Designing an antibody Fv against an Acb2/Tad1 hairpin domain protein

The starting design is an antibody Fv that sits on a helical face of an Acb2/Tad1 hairpin domain-containing protein from the Terrabacteria group. Nothing here was tested in a lab: structures and effects on binding are all model predictions.

Target: MKIDPTEVASRFSYHQPSTEDIRTKHELIRFECGVLAEVLLEHCPESRELSLALTKLDEVCMYANAAVARHQ

Starting design: VH: QVQLVESGGGVVQPGRSLRLSCAASGFTIRNNWMHWVRQAPGKGLEWVAIIMAKIGQQYYADSVKGRFTISRDNSKNTLHLQMNSLRAEDTAIYYCARGLKLDEYRPYFRAMDVWGQGTTVTVSS VL: QSVLTQPPSVSEAPRQRVTISCSGSSSNIGSYDVNWYQQFPGKAPKLLIYYDDERLSGVSDRFSGSKSGTSASLAISGLQSEDEAYYYCAAADNSGARLVFGGGTKLTVL

Structure prediction before any mutation:
Amino acid sequence: MKIDPTEVASRFSYHQPSTEDIRTKHELIRFECGVLAEVLLEHCPESRELSLALTKLDEVCMYANAAVARHQ
Amino acid sequence: QVQLVESGGGVVQPGRSLRLSCAASGFTIRNNWMHWVRQAPGKGLEWVAIIMAKIGQQYYADSVKGRFTISRDNSKNTLHLQMNSLRAEDTAIYYCARGLKLDEYRPYFRAMDVWGQGTTVTVSS
Amino acid sequence: QSVLTQPPSVSEAPRQRVTISCSGSSSNIGSYDVNWYQQFPGKAPKLLIYYDDERLSGVSDRFSGSKSGTSASLAISGLQSEDEAYYYCAAADNSGARLVFGGGTKLTVL
């Protein structure tokens, strides 16, 4: 999905998300990324590849939460 | 067989601390999501906290966040609940519980299939 | 006040059928699976139903769960005196991690 700059500006100027709404979205994203990490650790043998996968998953969580913070 | 046994309950004054323990036998706590659930006298069940299996991430009910800490000692196969700044409304039977996991290929469930018999915490002045 | 609403009590004659309702919202039952627990006085809860309608191994097929929208039901057919207990529904909330329980329903077998 491409993010339209005018859509971003509209969302920030049109409505401001509550602190509770933002907190809940961040919590859900972190929880679901945690669930995926559990699956990887359950099914993947210890390896350089697993370590890289977990690092990329940390990055997925970071960017998803940045998107929440920017685009309510 | 599969068993959970809680300990560490007692009578304490408001503002004090208690540490609960839960000994697991017949399974390895690191392989399951583990919970604390409490029940005030004559009241219903209230979920308190969870710790994930492999990554050990913790989550709390809003009513206890910042005061309670769930943790585990995998070498002793025990779960713990550190309860600080206790209040009268924390008075309850505290259960530890195991999250359901049907097999190694299925997801962790939030349903709790094994429960201890509980340990009683009374917070009164 | 429970996040999930259950009737405080229900009663029915032996061998009949009873349903126990559990009402929530889109932020819990509407988004997450419902679990059902049975609790006898002085005992720990026992899981009956997980994932809306799946019976745990060893649970009688007289127990069944269902969900529609933001409401769930536990049905017990062929009521026996041994079914007299408290019954709780539970689900996650929109954090994914936190669980909420109903207030519990006391079932009396007349």
């Amino acid at each position: 999905m491409k993010i339209d700059p005018t859509e971003v500006a509209s969302r920030f100027s049109y409505h401001q998300p509550s602190t509770e709404d933002i907190r809940t979205k961040h919590e859900l994203i972190r929880f679901e990324c945690g669930v995926l990490a559990e699956v990887l650790l359950e099914h993947c043998p210890e390896s350089r590849e697993l370590s890289l996968a977990l690092t990329k998953l940390d990055e997925v969580c970071m960017y998803a939460n940045a998107a929440v913070a920017r685009h309510q | 067989q599969v068993q959970l046994v809680e300990s560490g309950g007692g009578v304490v004054q408001p503002g004090r601390s208690l540490r609960l323990s839960c000994a697991a036998s017949g399974f390895t706590i690191r392989n399951n999501w583990m919970h604390w659930v409490r029940q005030a006298p004559g009241k219903g069940l209230e979920w308190v906290a969870i710790i994930m299996a492999k990554i050990g991430q913790q989550y709390y009910a809003d009513s206890v966040k910042g005061r309670f800490t769930i943790s585990r000692d995998n070498s002793k196969n025990t779960l713990h609940l550190q309860m600080n700044s206790l209040r009268a409304e924390d008075t309850a039977i505290y259960y530890c519980a195991r999250g359901l996991k049907l097999d190694e290929y299925r997801p962790y469930f939030r349903a709790m299939d094994v429960w201890g018999q509980g340990t009683t915490v009374t917070v009164s002045s | 006040q429970s996040v999930l609403t259950q009737p405080p009590s229900v009663s029915e004659a032996p061998r009949q059928r009873v349903t126990i309702s559990c009402s929530g919202s889109s932020s819990n039952i509407g988004s997450y699976d419902v679990n059902w627990y049975q609790q006898f006085p002085g005992k720990a809860p026992k899981l009956l139903i997980y994932y809306d309608d799946e019976r745990l191994s060893g649970v009688s097929d007289r127990f069944s769960g269902s969900k529609s929208g933001t409401s769930a039901s536990l049905a017990i057919s062929g009521l026996q005196s041994e079914d007299e207990a408290y019954y709780y529904c539970a689900a996650a909330d929109n954090s994914g991690a936190r669980l909420v329980f109903g207030g519990g329903t006391k079932l009396t077998v007349l």

Numbering is sequential along each chain. Binder residues are marked VH or VL, and the rest belong to the target.

CDR-H2 lies across the middle of the site, where the backbone of VH A53, K54 and I55 hydrogen-bonds to E38. VH W33, M52, Y59 and R110 gather around F31 with VL A97. At one end, VH K54 and K101 form salt bridges with E42. At the other, VH K65 and VL R98 pair with E27.

1. Will VH I55->Y with VH Y108->N let the binder engage the target more strongly? No, predicted binding is far weaker. VH I55 rested against G34, A37 and E38, and VH Y108 touched E38 and hydrogen-bonded to E42. The variant has no reliable pose. Tyrosine may be too bulky for the first spot, though either mutation could be responsible.

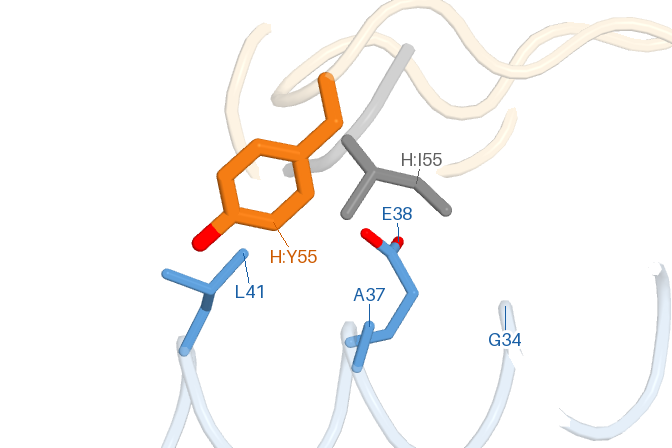
VH I55->Y overlaid on the earlier pose near G34, A37, E38 and L41, with the old side chain gray, the new one orange and target residues blue. Each close-up shows one of several predicted models, with close polar atoms joined by dashes; the text follows the consensus of the predictions, so the two can differ.

2. Could VH K54->V weaken the interaction with the target? Yes, the model expects it to. Valine keeps the backbone bond to E38 and the contact with L41, but cannot form lysine's salt bridge with E42. VH W33 also loses its hydrogen bond to E38. Positive charge seems useful beside this acidic patch.

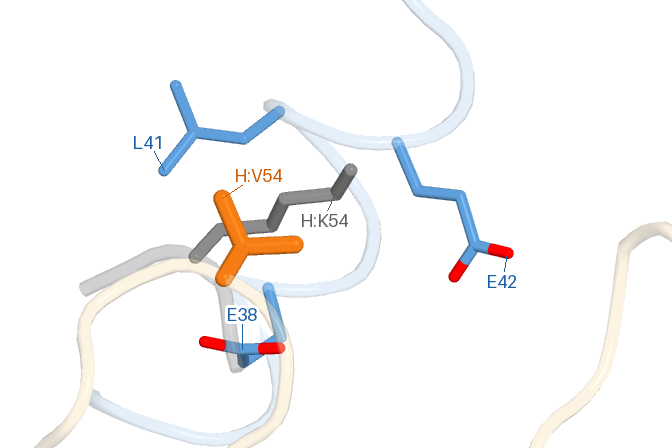
VH K54->V beside E38, L41 and E42.

3. Is binding worse or better with VH W33->E, A53->Y and K54->H? Far worse, as modelled. The original residues all hydrogen-bonded to E38, and the tryptophan also covered F31 and V35. No dependable pose emerges. Replacing a large ring with an acid near E38 is one plausible cause.

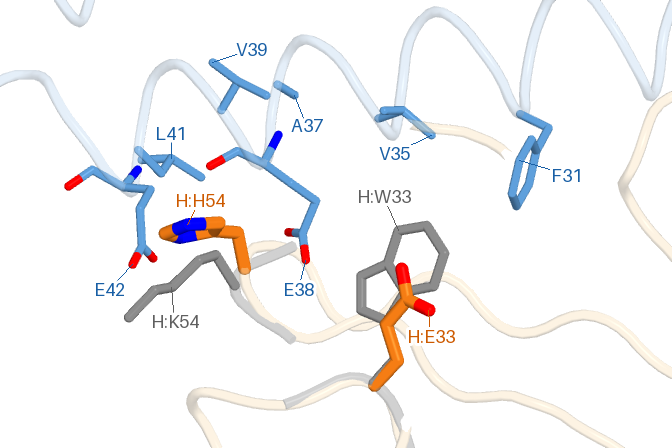
VH K54->H and W33->E overlaid on the earlier pose near F31, V35, E38 and E42.

4. Would you call VH Y59->F a gain or a loss? A predicted gain, and it becomes the running best. Tyrosine touched F31, while phenylalanine lies against both R30 and F31. Shedding the hydroxyl may let the ring settle closer. VH W33 now presses on E38, although VH Y108 lets go of E38 and E42.

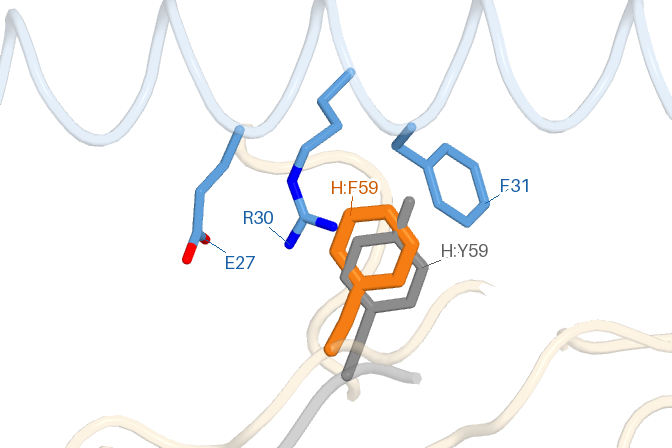
VH Y59->F near E27, R30 and F31.

5. Is the variant with VH A53->L, VH Q57->Y and VL A97->V worse at binding than the running best? Yes, far worse in the prediction. These positions met E38, R30 and F31, respectively. All three side chains grow and the model cannot place the binder confidently, which suggests crowding.

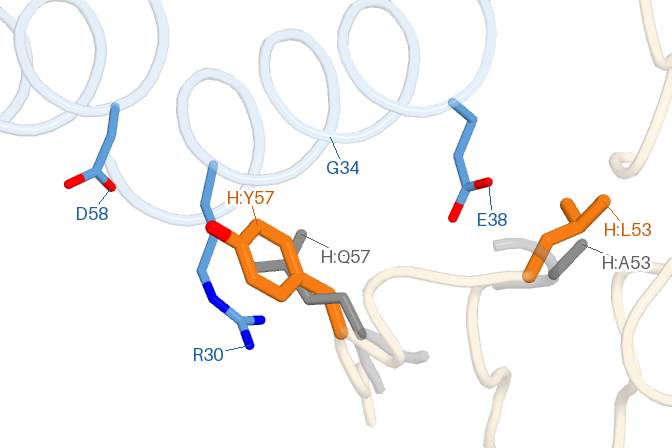
VH Q57->Y and A53->L near R30, G34 and E38.

6. Will VH I55->L, VH F59->Y and VL G96->I strengthen the hold on the target? No, the computed hold is much weaker. The variant reshapes the side chain over G34 and A37, restores the hydroxyl near R30, and adds bulk where glycine grazed L28 and F31. Its pose is too uncertain to show which matters.

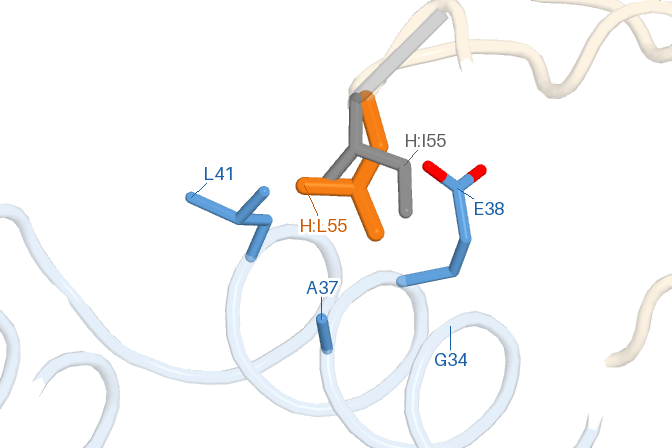
VH I55->L overlaid on the earlier pose near G34, A37, E38 and L41.

7. Could VH E104->P, VH Y105->R and VL G96->D weaken the interaction? Yes, weakening is predicted. Proline keeps the backbone bond to H43 and adds close contact, but arginine gives up the tyrosine's contact with H43. The aspartate finds no lasting partner and may be unwelcome on this acidic face.

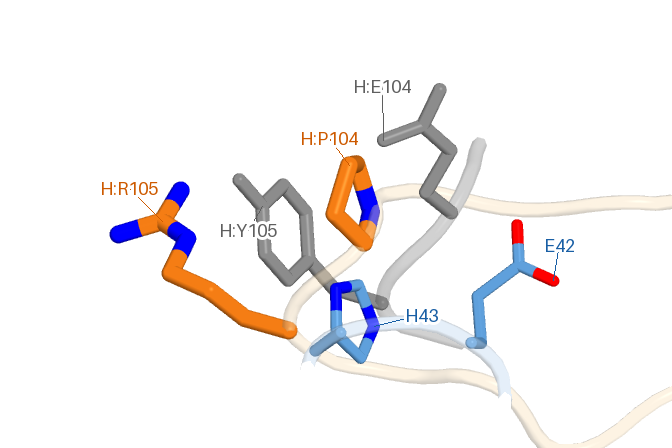
VH E104->P and Y105->R beside E42 and H43.

8. Is binding worse or better with VH F59->Y, VH Y105->R and VL R98->Q? The model says worse. The VH mutations lose contact with R30 and H43, and glutamine drops the salt bridge to E27. VH Q57 and Q58 also leave R30. VH Y108 regains E38 and E42, apparently without making up the difference.

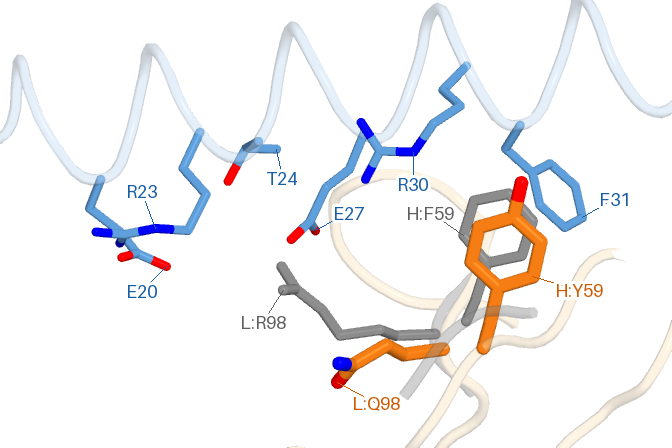
VH F59->Y and VL R98->Q near E27, R30 and F31.

9. Do VH F109->Y and VL A97->T amount to a gain or a loss? A large predicted loss. VH 109 has no persistent target contact with either ring, and VL 97 touches F31 before and after. The contacts do not explain the drop.

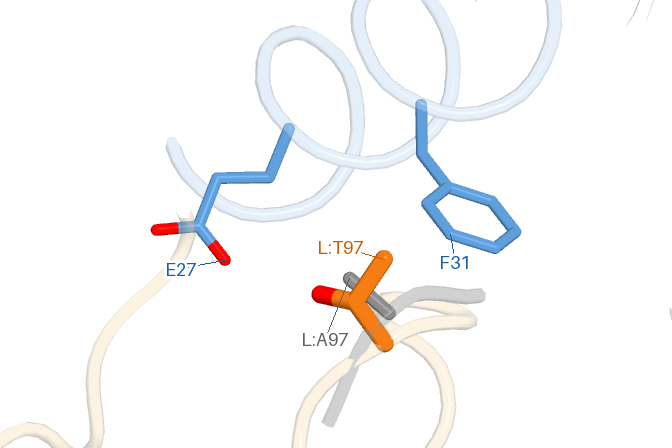
VL A97->T beside E27 and F31.

10. Is the variant with VH E104->R and VL S95->T worse than the running best? No, it is predicted to bind better, and both mutations carry forward. Arginine keeps the backbone bond to H43 and also lies against it, while reversing a charge near an acidic surface. Threonine rests on T24 and E27, which serine only brushed. Either or both may help.

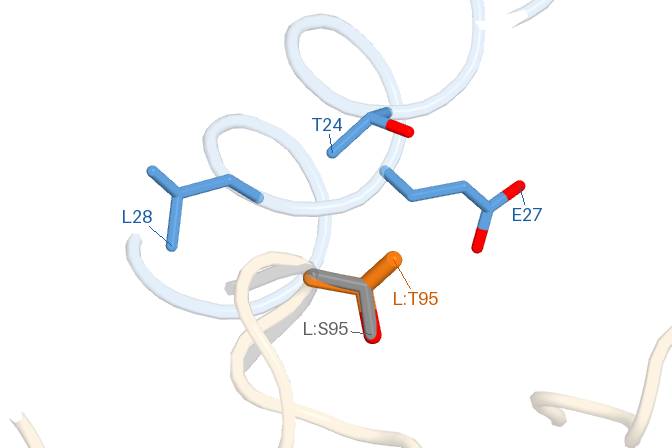
VL S95->T near T24, E27 and L28.

11. Will VH I55->V, VH G56->S and VL T95->E let the binder engage more strongly? No, modelled binding is far weaker. The shorter valine loses G34, and serine, like glycine, only skims E38. Glutamate keeps threonine's contacts but puts a negative charge beside E27, which probably repels it. The salt bridge from VH K54 to E42 also disappears.

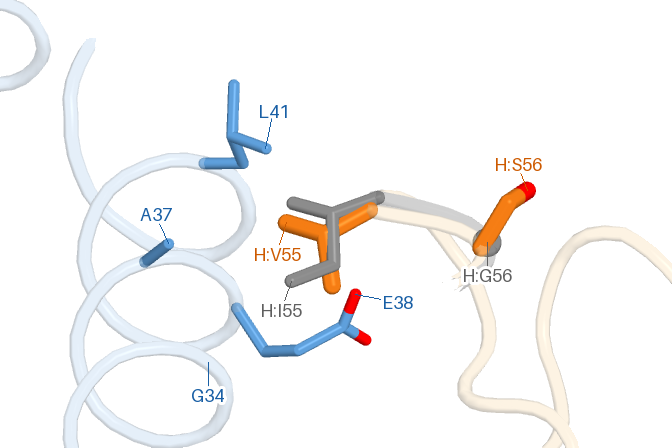
VH I55->V and G56->S near G34, A37, E38 and L41.

12. Could VH K54->Y, Q57->R and F59->Y weaken the interaction? Yes, according to the model. VH Y54 lies along E38, L41 and E42 but offers no salt bridge. VH R57 trades side-on contact with R30 for a hydrogen bond to its backbone. VH Y59 loses R30, as does VH Q58, and VH K65 parts from E27.

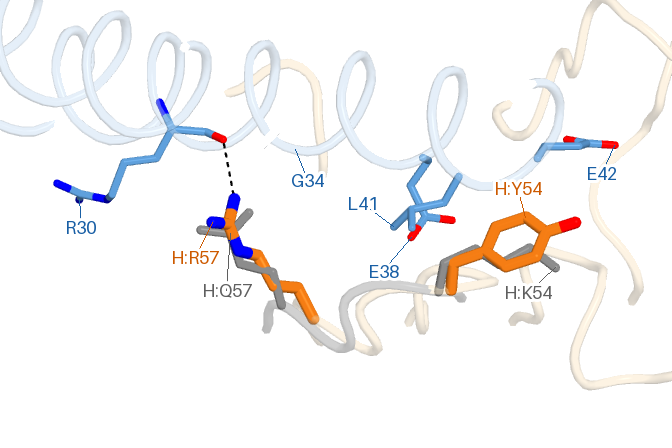
VH K54->Y and Q57->R near R30, E38, L41 and E42.

13. Is binding worse or better with VL G96->N? Worse, as computed. Asparagine makes fuller contact with F31 than glycine did, but its neighbors rearrange. VL N94 and T95 both leave T24, and VL T95 instead touches L28 and hydrogen-bonds to E27. Glycine's small size or flexibility may be what seats this loop.

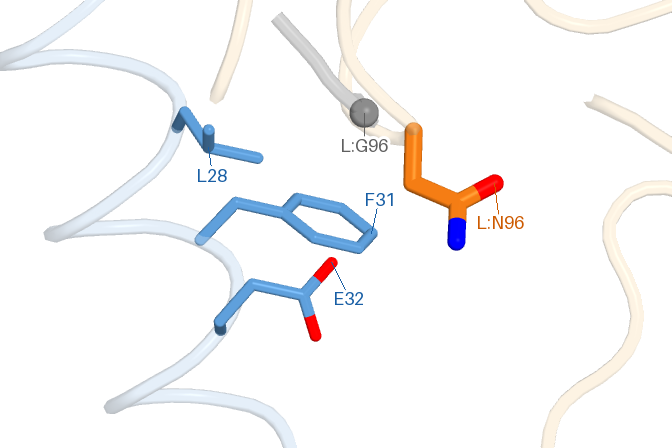
VL G96->N near L28, F31 and E32.

14. Is the variant with VH A53->R, R104->S and R110->M a gain or a loss? A large loss in predicted binding. VH R53 forms salt bridges with E38 and E42 but lacks alanine's backbone bond to E38. Serine loses H43 and methionine loses F31. The new charge pairs apparently cannot make up for these losses.

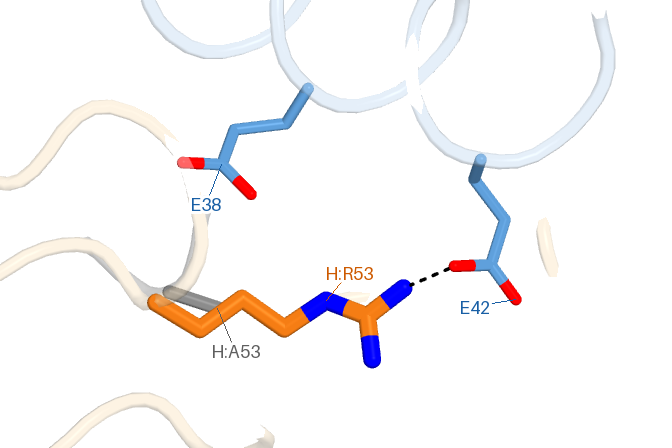
VH A53->R beside E38 and E42.

15. Is the variant with VH Y105->T and VL A97->V worse than the running best? Yes, it is predicted to be worse. Threonine still touches H43 and valine still touches F31, but VH A53 loses its backbone bond to E38. The new shapes may shift the Fv a little.

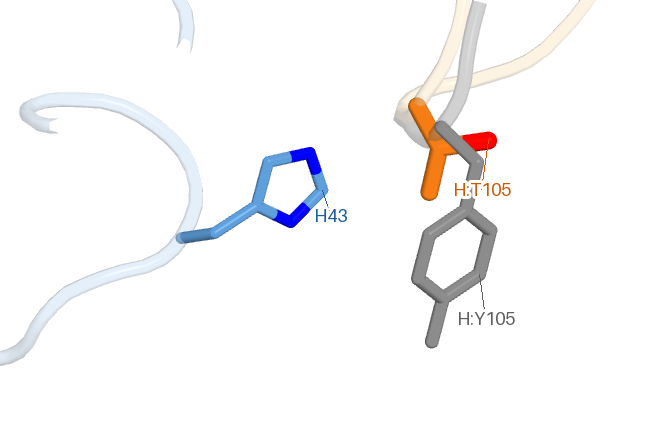
VH Y105->T beside H43.

16. Will VH A53->I, VH K54->R and VL Y32->P tighten binding? No, it is expected to be much weaker. Arginine preserves lysine's contacts, including the E42 salt bridge. Isoleucine loses the backbone bond to E38, however, and VH I55 slips off A37. Proline removes a faint contact with L28. Bulk at VH 53 is again a suspect.

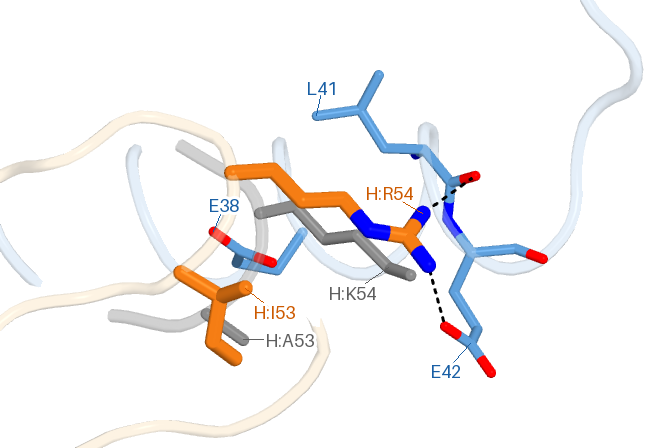
VH K54->R and A53->I near E38, L41 and E42.

17. Could VH Q57->D and VL N94->W weaken the interaction? Yes, the prediction is weaker binding. Aspartate has a suitable charge for R30 but hardly reaches it, whereas glutamine lay against it. Tryptophan touches T24 as asparagine did, gaining no partner for its extra size.

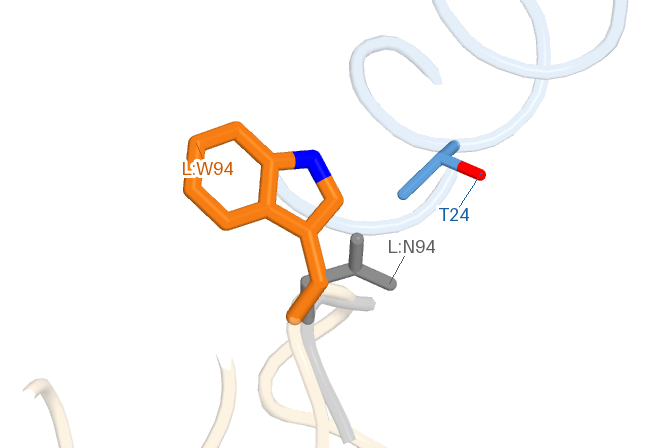
VL N94->W beside T24.

18. Is binding worse or better with VH Q57->E, VH Y108->H and VL N94->A? Better, as modelled, and all three are kept. Glutamate, one carbon longer than aspartate, forms a salt bridge with R30. VH 108 stays clear of the target, alanine only brushes T24 and L28, and VH K54 adds close contact with E42. The new bridge is a plausible cause, but no variant isolates it.

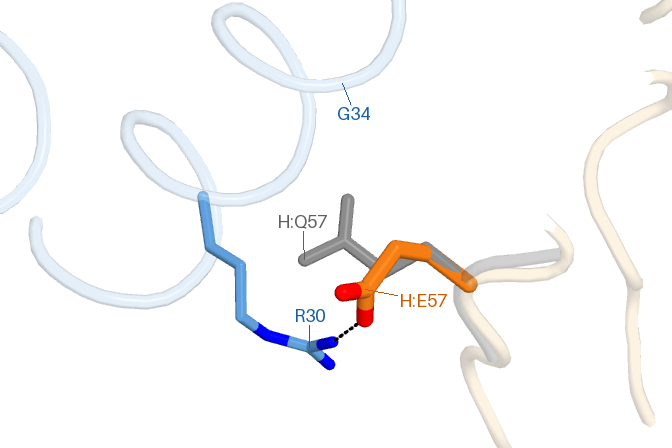
VH Q57->E near R30 and G34.

This variant is the best overall, with a confidently modelled interface and far better predicted binding than the start. It carries VH Q57->E, Y59->F, E104->R and Y108->H, plus VL N94->A and S95->T.

Final design: VH: QVQLVESGGGVVQPGRSLRLSCAASGFTIRNNWMHWVRQAPGKGLEWVAIIMAKIGEQFYADSVKGRFTISRDNSKNTLHLQMNSLRAEDTAIYYCARGLKLDRYRPHFRAMDVWGQGTTVTVSS VL: QSVLTQPPSVSEAPRQRVTISCSGSSSNIGSYDVNWYQQFPGKAPKLLIYYDDERLSGVSDRFSGSKSGTSASLAISGLQSEDEAYYYCAAADATGARLVFGGGTKLTVL

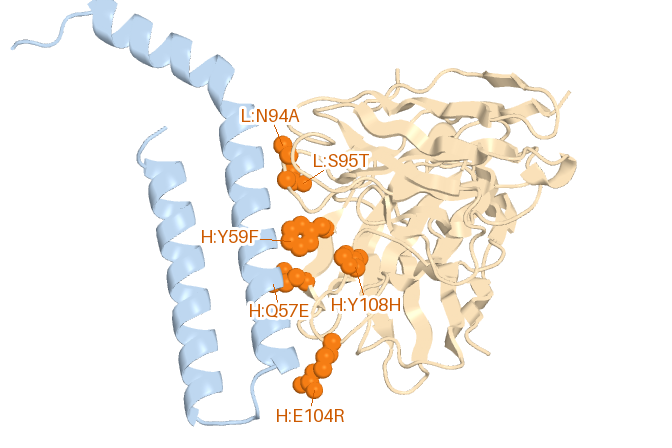
The final complex, with the target pale blue, the binder pale orange and side chains that differ from the start as orange spheres.

The predictions favor a binder that covers F31 with nonpolar side chains, here VH W33, M52, F59 and F109 and VL A97, and holds E38 with the CDR-H2 backbone. They favor isoleucine at VH 55 over G34 and A37, lysines at VH 54 and 101 facing E42, and an acid at VH 57 long enough to reach R30. At the edges, the preferred design has VH R104 and Y105 at H43, and a small neutral threonine at VL 95 against T24 and E27.

The predictions argue against a hydroxyl at VH 59, an uncharged residue at VH 54 and an acid beside E27. Every variant that enlarges VH A53, VL G96 or VL A97, or replaces VH I55, also fares worse, though most of those carry other mutations that may share the blame.